Designing an antibody Fv against a stress-response A/B barrel protein

The target was a stress-response A/B barrel domain-containing protein from the fungal family Schizophyllaceae, possibly just one domain of it.

Target sequence: MPVAHIITFKLKEDVDLPAARKLFERVYEFKEICKKPDGTTYVKAIRGGKQVTEGLLGQLAKGWEYAFLFAFEFTTDLEYFLLKDPEHQKFAADFRPLLADAIALTFEDRAFE

Starting Fv: VH: QVQLLESGGKLVKPGGSLRLSCAASGFTISSYSMIWIRQAPGKGLEWISYIGGRRGTTIYADSLMGRFTISRDNAKNSLYLQMNSLRTEDTAVYYCARVDFIYNSDGTASNHLDHWGQGTLVTVSS VL: DIVMTQSPLSLPVTPGEPASISCRSSQSSLALLFPPEIEWYLQKPGQSPQLLIYLVSNRASGVPDRFSGSGSGTDFTLKISRVEAEDAGVYYCMQIDGYRRTFGGGTKVEIK

Predicted starting complex, target first:
Amino acid sequence: MPVAHIITFKLKEDVDLPAARKLFERVYEFKEICKKPDGTTYVKAIRGGKQVTEGLLGQLAKGWEYAFLFAFEFTTDLEYFLLKDPEHQKFAADFRPLLADAIALTFEDRAFE
Amino acid sequence: QVQLLESGGKLVKPGGSLRLSCAASGFTISSYSMIWIRQAPGKGLEWISYIGGRRGTTIYADSLMGRFTISRDNAKNSLYLQMNSLRTEDTAVYYCARVDFIYNSDGTASNHLDHWGQGTLVTVSS
Amino acid sequence: DIVMTQSPLSLPVTPGEPASISCRSSQSSLALLFPPEIEWYLQKPGQSPQLLIYLVSNRASGVPDRFSGSGSGTDFTLKISRVEAEDAGVYYCMQIDGYRRTFGGGTKVEIK
């Protein structure tokens, strides 16, 4: 069943933004480098960026600074991504020291119950 | 050379107030995140507050229940801890420490406490 | 807030023998998505604490290679392969959770 995974986060105050941008660029590589054991790719879409800070859109963000959206065809692919994929695991380890806070949301399209 | 020197610790009665100072030398205090940590006599270390370098974000341990305020004076290159409504359990040596955010040669980052002061003793007793 | 549970509370060791100290973290929301930031500190008698290990397993500058850190999930270990007299003191694990920090209760290493 198709799932979306959204992560929003804030960076620690001491983080060098050029270094953080370098890590953000690695996220977009996941479509090509994240593979299941049989060699197939499974990350279907990635979109992300810095929270728009101007006007109403910035006020609604409640201080969250960045967001990434990931799409997967199956929930089991998202679980593999988060728990087993070595490329994601390395990225998560590299990113953790930069991270002040994060929230993750996961849903299936049109699932309201 | 980086140095941190706490001062202001003394004997105070329960319910009283006290301000601790931490004088920094060898670096610009506003360029670094700073923390206060305390250690009750014969007990372990307890983190109590944080102030961010870039944005000045302040965070406190929940156990303080809003009684303490961290601040800094950039002109004096000093960190402060204002302590109000003091209790006997606040008796401790108070340390200030600098957070050093480092990008390591292997591409990892760390944000460890690279310099600590010698501490200042606060005693809360009737 | 996270809780760090450290054991043993006291560890008498004969010089030259190994020592092992354990630390368990309660799980924070960040630890569900990212590996935890774990550090180890040594406080020698009459001194301020000093960093031994950062990011679970990396030795800080100048720390002898007899010290090693390991662990994953909620369970972390500091090992000293051969304890020396200068290693006496109280060892603390600490977890960084964004801005917050939580120390374990400490392990007093005593040289017999």

The site combined a charged loop, K12 to D16, with a largely nonpolar surface running from the helix at A92 to L98 into the strand at A100 to A104. I7, A19, L23, E65 and L82 lay alongside. Antibody residues carry H: or L: for the heavy or light chain and are numbered sequentially along each chain; target residues have no prefix. Each mutant was built on and compared with the incumbent, the best design so far. All structures and binding outcomes here were computed, with no affinity measurements behind them.

The first mutant, H:F101M/H:Y103W/L:Y99E, was predicted to bind about as well as the starting Fv, which remained the incumbent. In CDR-H3, the methionine kept the phenylalanine's packing on D14, V15 and L98 but lost P97. The tryptophan exchanged the tyrosine's contacts with D16 for packing on L98, while L:E99 only grazed A100, where the tyrosine had rested. Gains and losses may have cancelled.

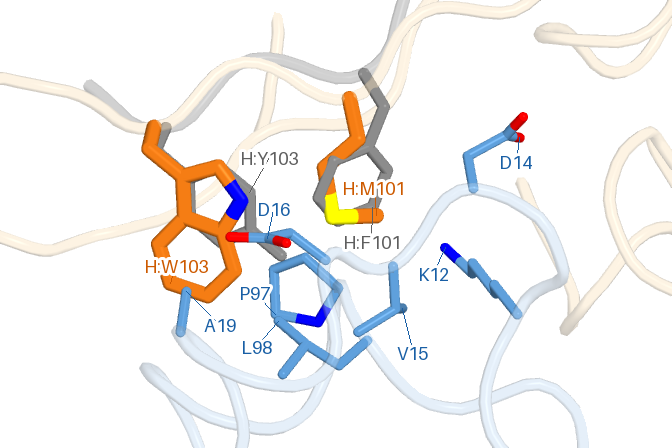
H:F101M and H:Y103W near D14, V15, A19 and L98, with old side chains in gray, new ones in orange and target residues in blue. Dashes in these pictures mark polar contacts in a single prediction; the text goes by what most predictions agree on, which may be fewer bonds.

H:S110K/L:F34Y/L:G98L had far lower predicted affinity and could not be placed reliably on the target. L:F34, in CDR-L1, had nestled among I7, A92, F95, R96 and L99, a mostly nonpolar setting that might not accommodate a hydroxyl. The other substitutions enlarged small residues at the edge of contact, so crowding was also possible.

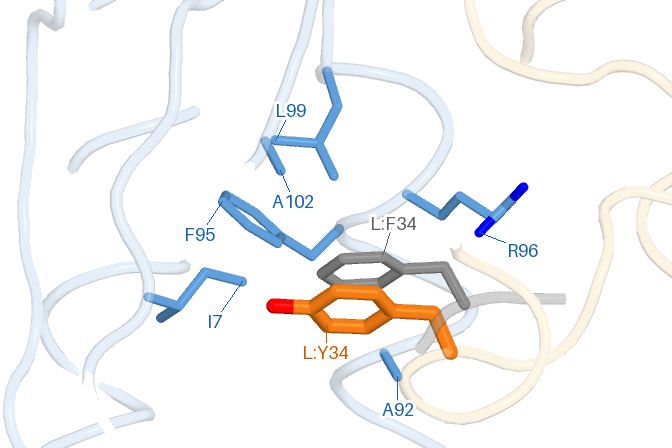
L:F34Y among I7, A92, F95, R96 and L99.

H:G53D/H:R54Y/H:T108S was also predicted to bind far worse, with no dependable model of the complex. H:G53 and H:R54, in CDR-H2, had both hydrogen-bonded to E13. Adding a negative charge and removing a positive one beside E13 and D14 plausibly introduced repulsion. H:T108 had been peripheral.

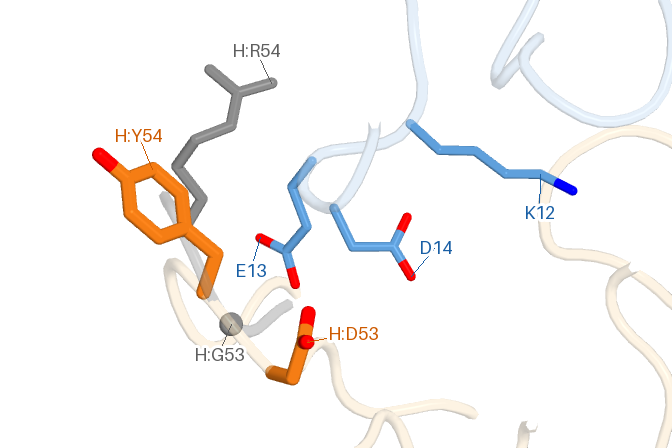
H:G53D and H:R54Y beside K12, E13 and D14.

Predicted affinity was higher for H:G53S/H:R55L/H:Y103W, which became the incumbent. The small, neutral serine kept the backbone bond to E13 and added hydrogen bonds to D14 and the E13 backbone. H:L55 gave up the arginine's salt bridges to E13 and E65 but still held E13 through its backbone and by packing; H:R54 now paired with E65. H:W103 left D16 and spread over nonpolar A19, L23 and L98. Since that tryptophan had also appeared in a mutant with no net gain, it could not take the credit alone.

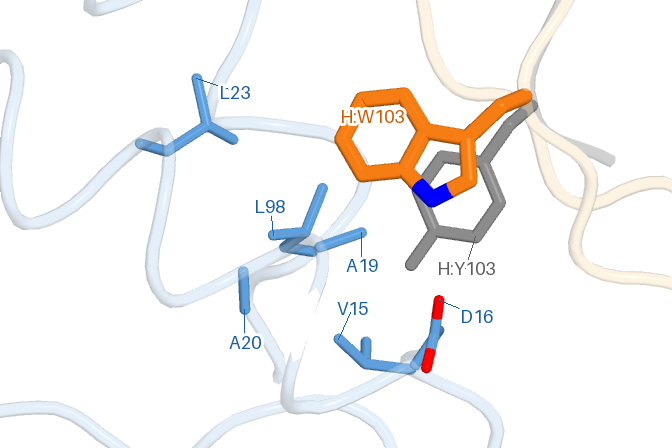
H:Y103W near D16, A19, L23 and L98.

With H:G56H/H:W103L/L:E37W/L:Y99H, predicted affinity fell steeply and the binding mode became uncertain. L:E37 had formed salt bridges with K12 and R96, which a bulky, neutral tryptophan could not replace. The mutant also shrank H:W103, altered the ring against A100 and put a side chain on a glycine whose backbone bonded to E13. Any of these might have contributed.

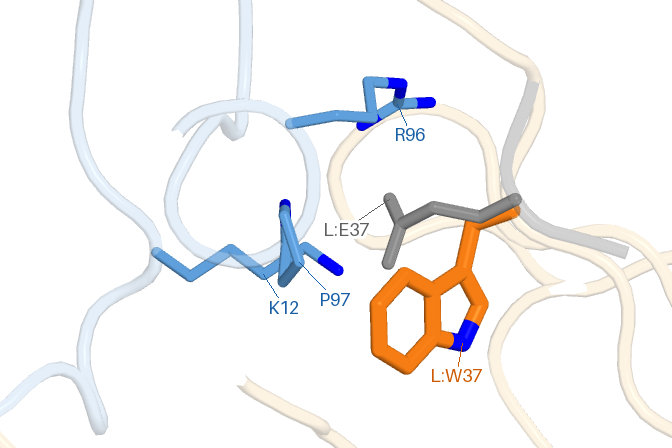
L:E37W beside K12, R96 and P97.

H:S31Y/L:L30V/L:L33V/L:E37A was predicted to bind far worse and yielded no credible complex. Alanine removed the same carboxylate from between K12 and R96, this time without adding bulk there. Valine may also have been too short to reproduce the packing of L:L30 on R96, D101 and A102. H:S31 and L:L33 had made only glancing contact.

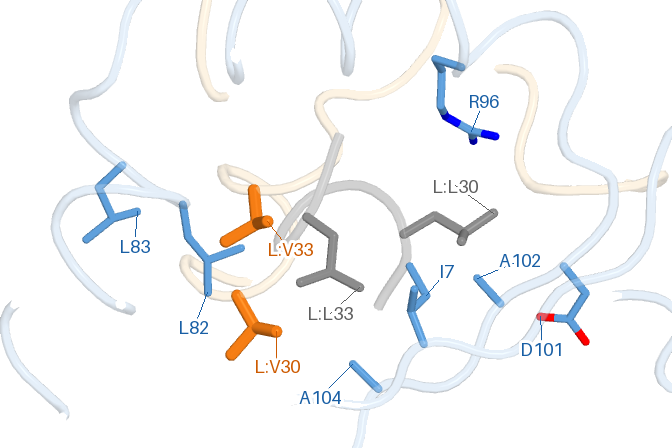
L:L30V and L:L33V, overlaid on the incumbent's pose, near I7, L82, R96 and A102.

H:R54K/H:W103V/H:T108Y lowered predicted affinity sharply, although its contacts could still be read. Lysine retained the charge and the backbone bond to E13, but lost the E65 salt bridge and packed on D14 instead of E13. Valine reached A19 but neither L23 nor L98, and H:Y108 stayed marginal. New hydrogen bonds elsewhere apparently did not make up for these losses.

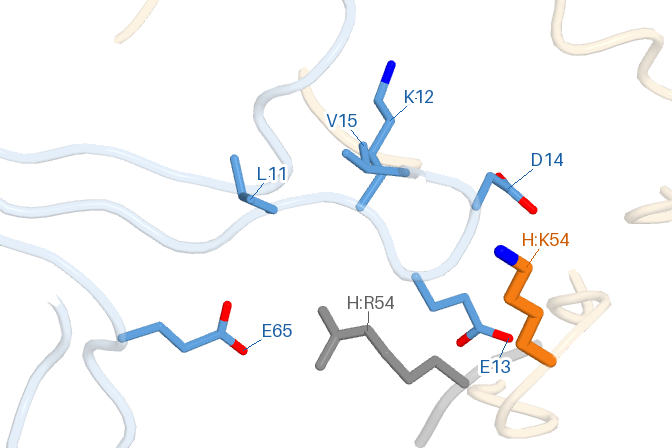
H:R54K with E13, D14 and E65.

The mutant H:R54S/L:F34V/L:P35L was predicted to bind far worse, and its position on the target was unresolved. Serine could not replace the arginine's pairing with E65, and valine offered less surface than phenylalanine to the hollow around I7 and F95. Losing the proline, which had lain on A92 and A93, may also have loosened CDR-L1.

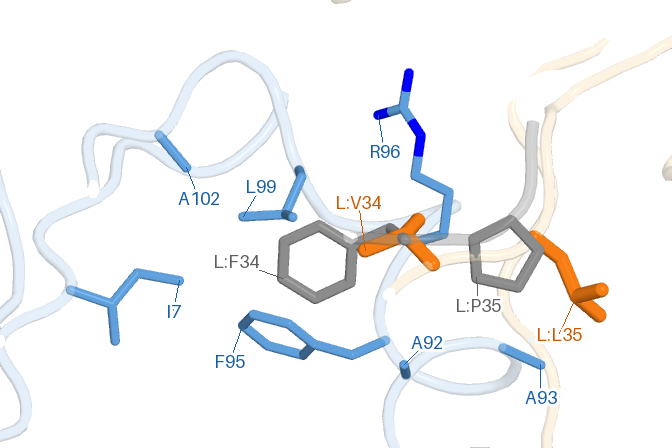
L:F34V and L:P35L, overlaid on the incumbent's pose, near I7, A92, A93 and F95.

Predicted affinity was again far lower for H:R54G/H:N111A, with no trustworthy docking. Glycine removed the side chain that had lain along E13 and paired with E65. Alanine removed the CDR-H3 amide that had hydrogen-bonded to K12 and the P97 backbone. The two effects could not be separated.

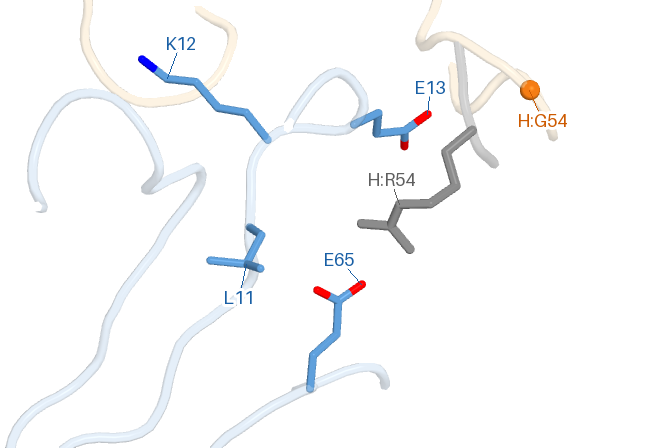
H:R54G, overlaid on the incumbent's pose, near K12, E13 and E65.

H:G52D/H:S110N/H:N111A/L:E37S likewise gave far lower predicted affinity and no well-defined complex. K12 was deprived of both its amide partner, H:N111, and its acidic partner, L:E37, while the new aspartate stood where glycine had brushed the acidic E13. The electrostatic match probably suffered on both counts.

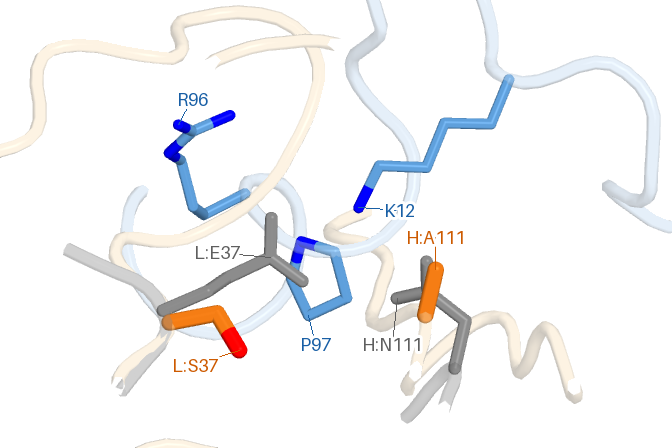
L:E37S and H:N111A, overlaid on the incumbent's pose, near K12, R96 and P97.

H:A109S/H:N111R/L:L30I was predicted to bind far worse, leaving its placement in doubt. Arginine brought a long, positive side chain to a position that had bonded to K12, so repulsion or crowding was plausible. Serine also added polarity where alanine had packed on P97, and isoleucine reshaped the contact with R96, D101 and A102.

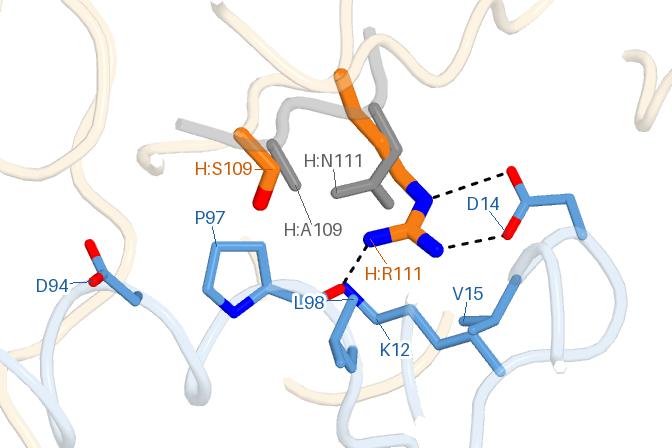
H:N111R and H:A109S near K12, D14, P97 and L98.

For H:R54Y/L:F34Q, predicted affinity dropped steeply and no reliable arrangement emerged. Tyrosine lacked the charge to pair with E65, and glutamine placed a polar amide where the phenyl ring had met I7, F95 and L99. Either mismatch could have been responsible.

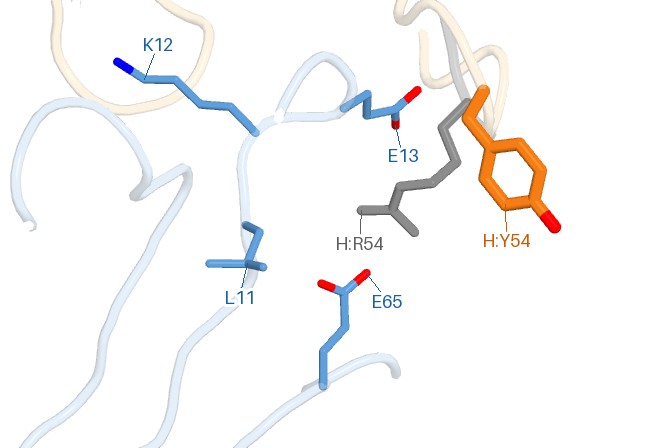
H:R54Y, overlaid on the incumbent's pose, near L11, E13 and E65.

H:I102E/H:N104D/L:A31D/L:Y99E was predicted to bind better and became the incumbent. The alanine at L:31 had made no lasting contact, whereas aspartate formed a salt bridge with R96, and the backbones of L:F34 and L:P35 gained hydrogen bonds to that same arginine. This closer hold on R96 was the likeliest explanation. L:E99 still packed on A100 but brought like charge near E13. Neither heavy-chain position touched the target consistently, so contacts did not explain their part.

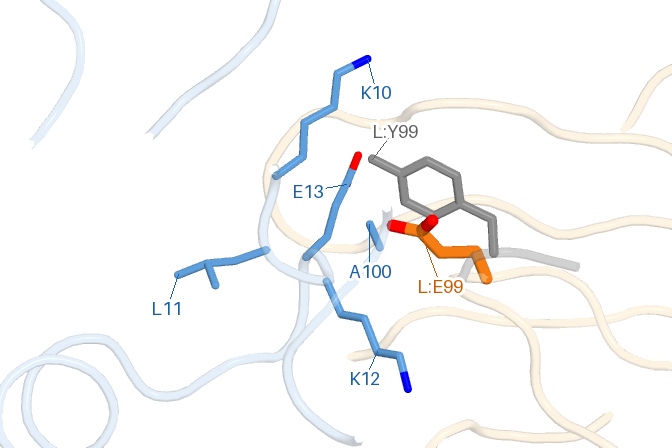
L:Y99E near K12, E13 and A100.

H:F101M/H:N111S/H:D114E left predicted affinity essentially unchanged, and the incumbent stayed. Methionine kept D14 and V15 and traded L98 for K12. Serine lost the asparagine's hydrogen bonds and only skimmed K12, H:A109 slipped off P97, and H:114 remained out of steady contact. The H:N111 bonds thus seemed dispensable here, suggesting that their loss alone did not explain the earlier mutants at this position.

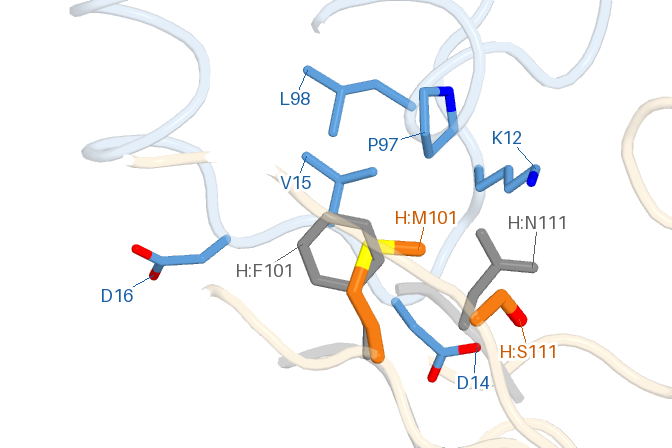
H:F101M and H:N111S near K12, D14, V15, P97 and L98.

Predicted affinity rose with H:H112T/L:L55Y, the new incumbent. In CDR-L2, leucine had packed only on P97; tyrosine kept that contact, extended onto A93 and hydrogen-bonded to its backbone. A ring with a polar tip appeared well suited to this helix surface. The gain came even though H:N111 lost its bond to K12 and L:E37 disengaged from R96. H:112 had no steady target contact before or after, but an indirect contribution could not be excluded.

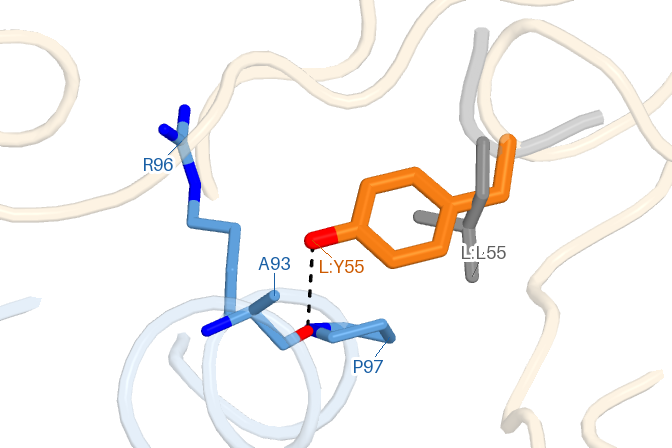
L:L55Y beside A93, R96 and P97.

L:D31E/L:F34I/L:G98K was predicted to bind worse and was not kept. Glutamate had the aspartate's charge but did not maintain its salt bridge to R96. Isoleucine lost the phenylalanine's contacts with I7, A92, F95 and R96, resting instead on L99 and D101. L:K98 gained a salt bridge to D101, but CDR-H3 lost contacts with A19 and P97, suggesting a shift to a less favorable fit.

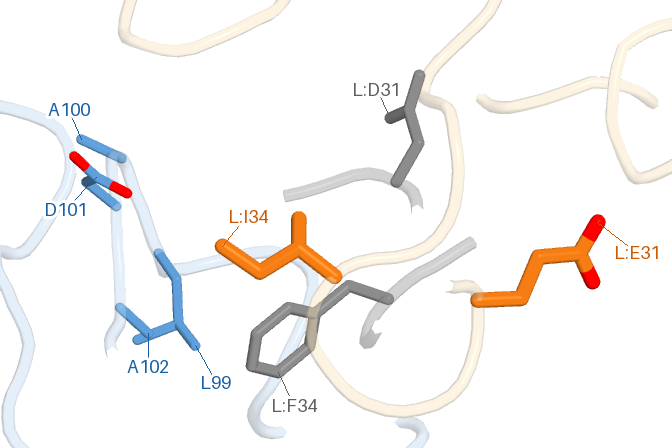
L:F34I and L:D31E near L99, A100, D101 and A102, with the incumbent overlaid on the mutant's pose.

The best design overall carried H:G53S/H:R55L/H:I102E/H:Y103W/H:N104D/H:H112T and L:A31D/L:L55Y/L:Y99E. It was predicted to bind far better than the starting Fv, with a confidently modelled interface.

Final Fv: VH: QVQLLESGGKLVKPGGSLRLSCAASGFTISSYSMIWIRQAPGKGLEWISYIGSRLGTTIYADSLMGRFTISRDNAKNSLYLQMNSLRTEDTAVYYCARVDFEWDSDGTASNTLDHWGQGTLVTVSS VL: DIVMTQSPLSLPVTPGEPASISCRSSQSSLDLLFPPEIEWYLQKPGQSPQLLIYYVSNRASGVPDRFSGSGSGTDFTLKISRVEAEDAGVYYCMQIDGERRTFGGGTKVEIK

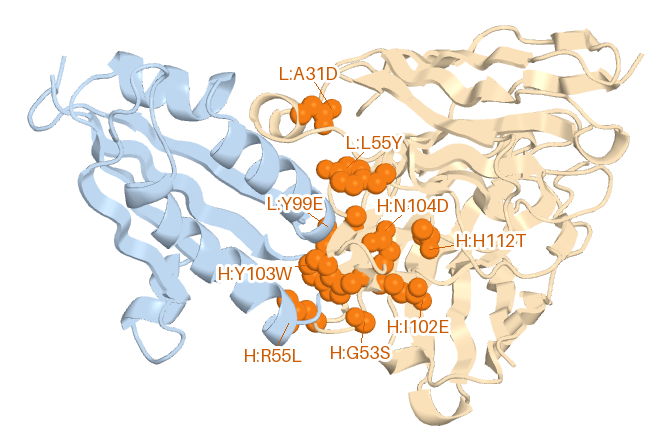
The final complex, with the target in pale blue, the Fv in pale orange and side chains that differ from the start as orange spheres.

Because substitutions always came in groups, the preferences at individual positions were inferences. At the acidic loop, the predictions favored CDR-H2 backbone bonds to E13, a small hydroxyl at H:53 for D14, and arginine at H:54 for E65; H:55 needed no charge. At the basic residues they favored carboxylates, with L:D31 and L:D97 meeting R96 and L:E37 meeting K12. On the nonpolar surfaces they favored large side chains: phenylalanine at L:34 against I7, F95 and L99, tryptophan at H:103 over A19 and L98, tyrosine at L:55 on A93 and P97, and phenylalanine or methionine at H:101. The changes to avoid, on these predictions, were replacing H:R54, L:F34 or L:E37, shrinking H:W103, and placing aspartate at H:52 or H:53 or arginine at H:111, where each would face a like charge.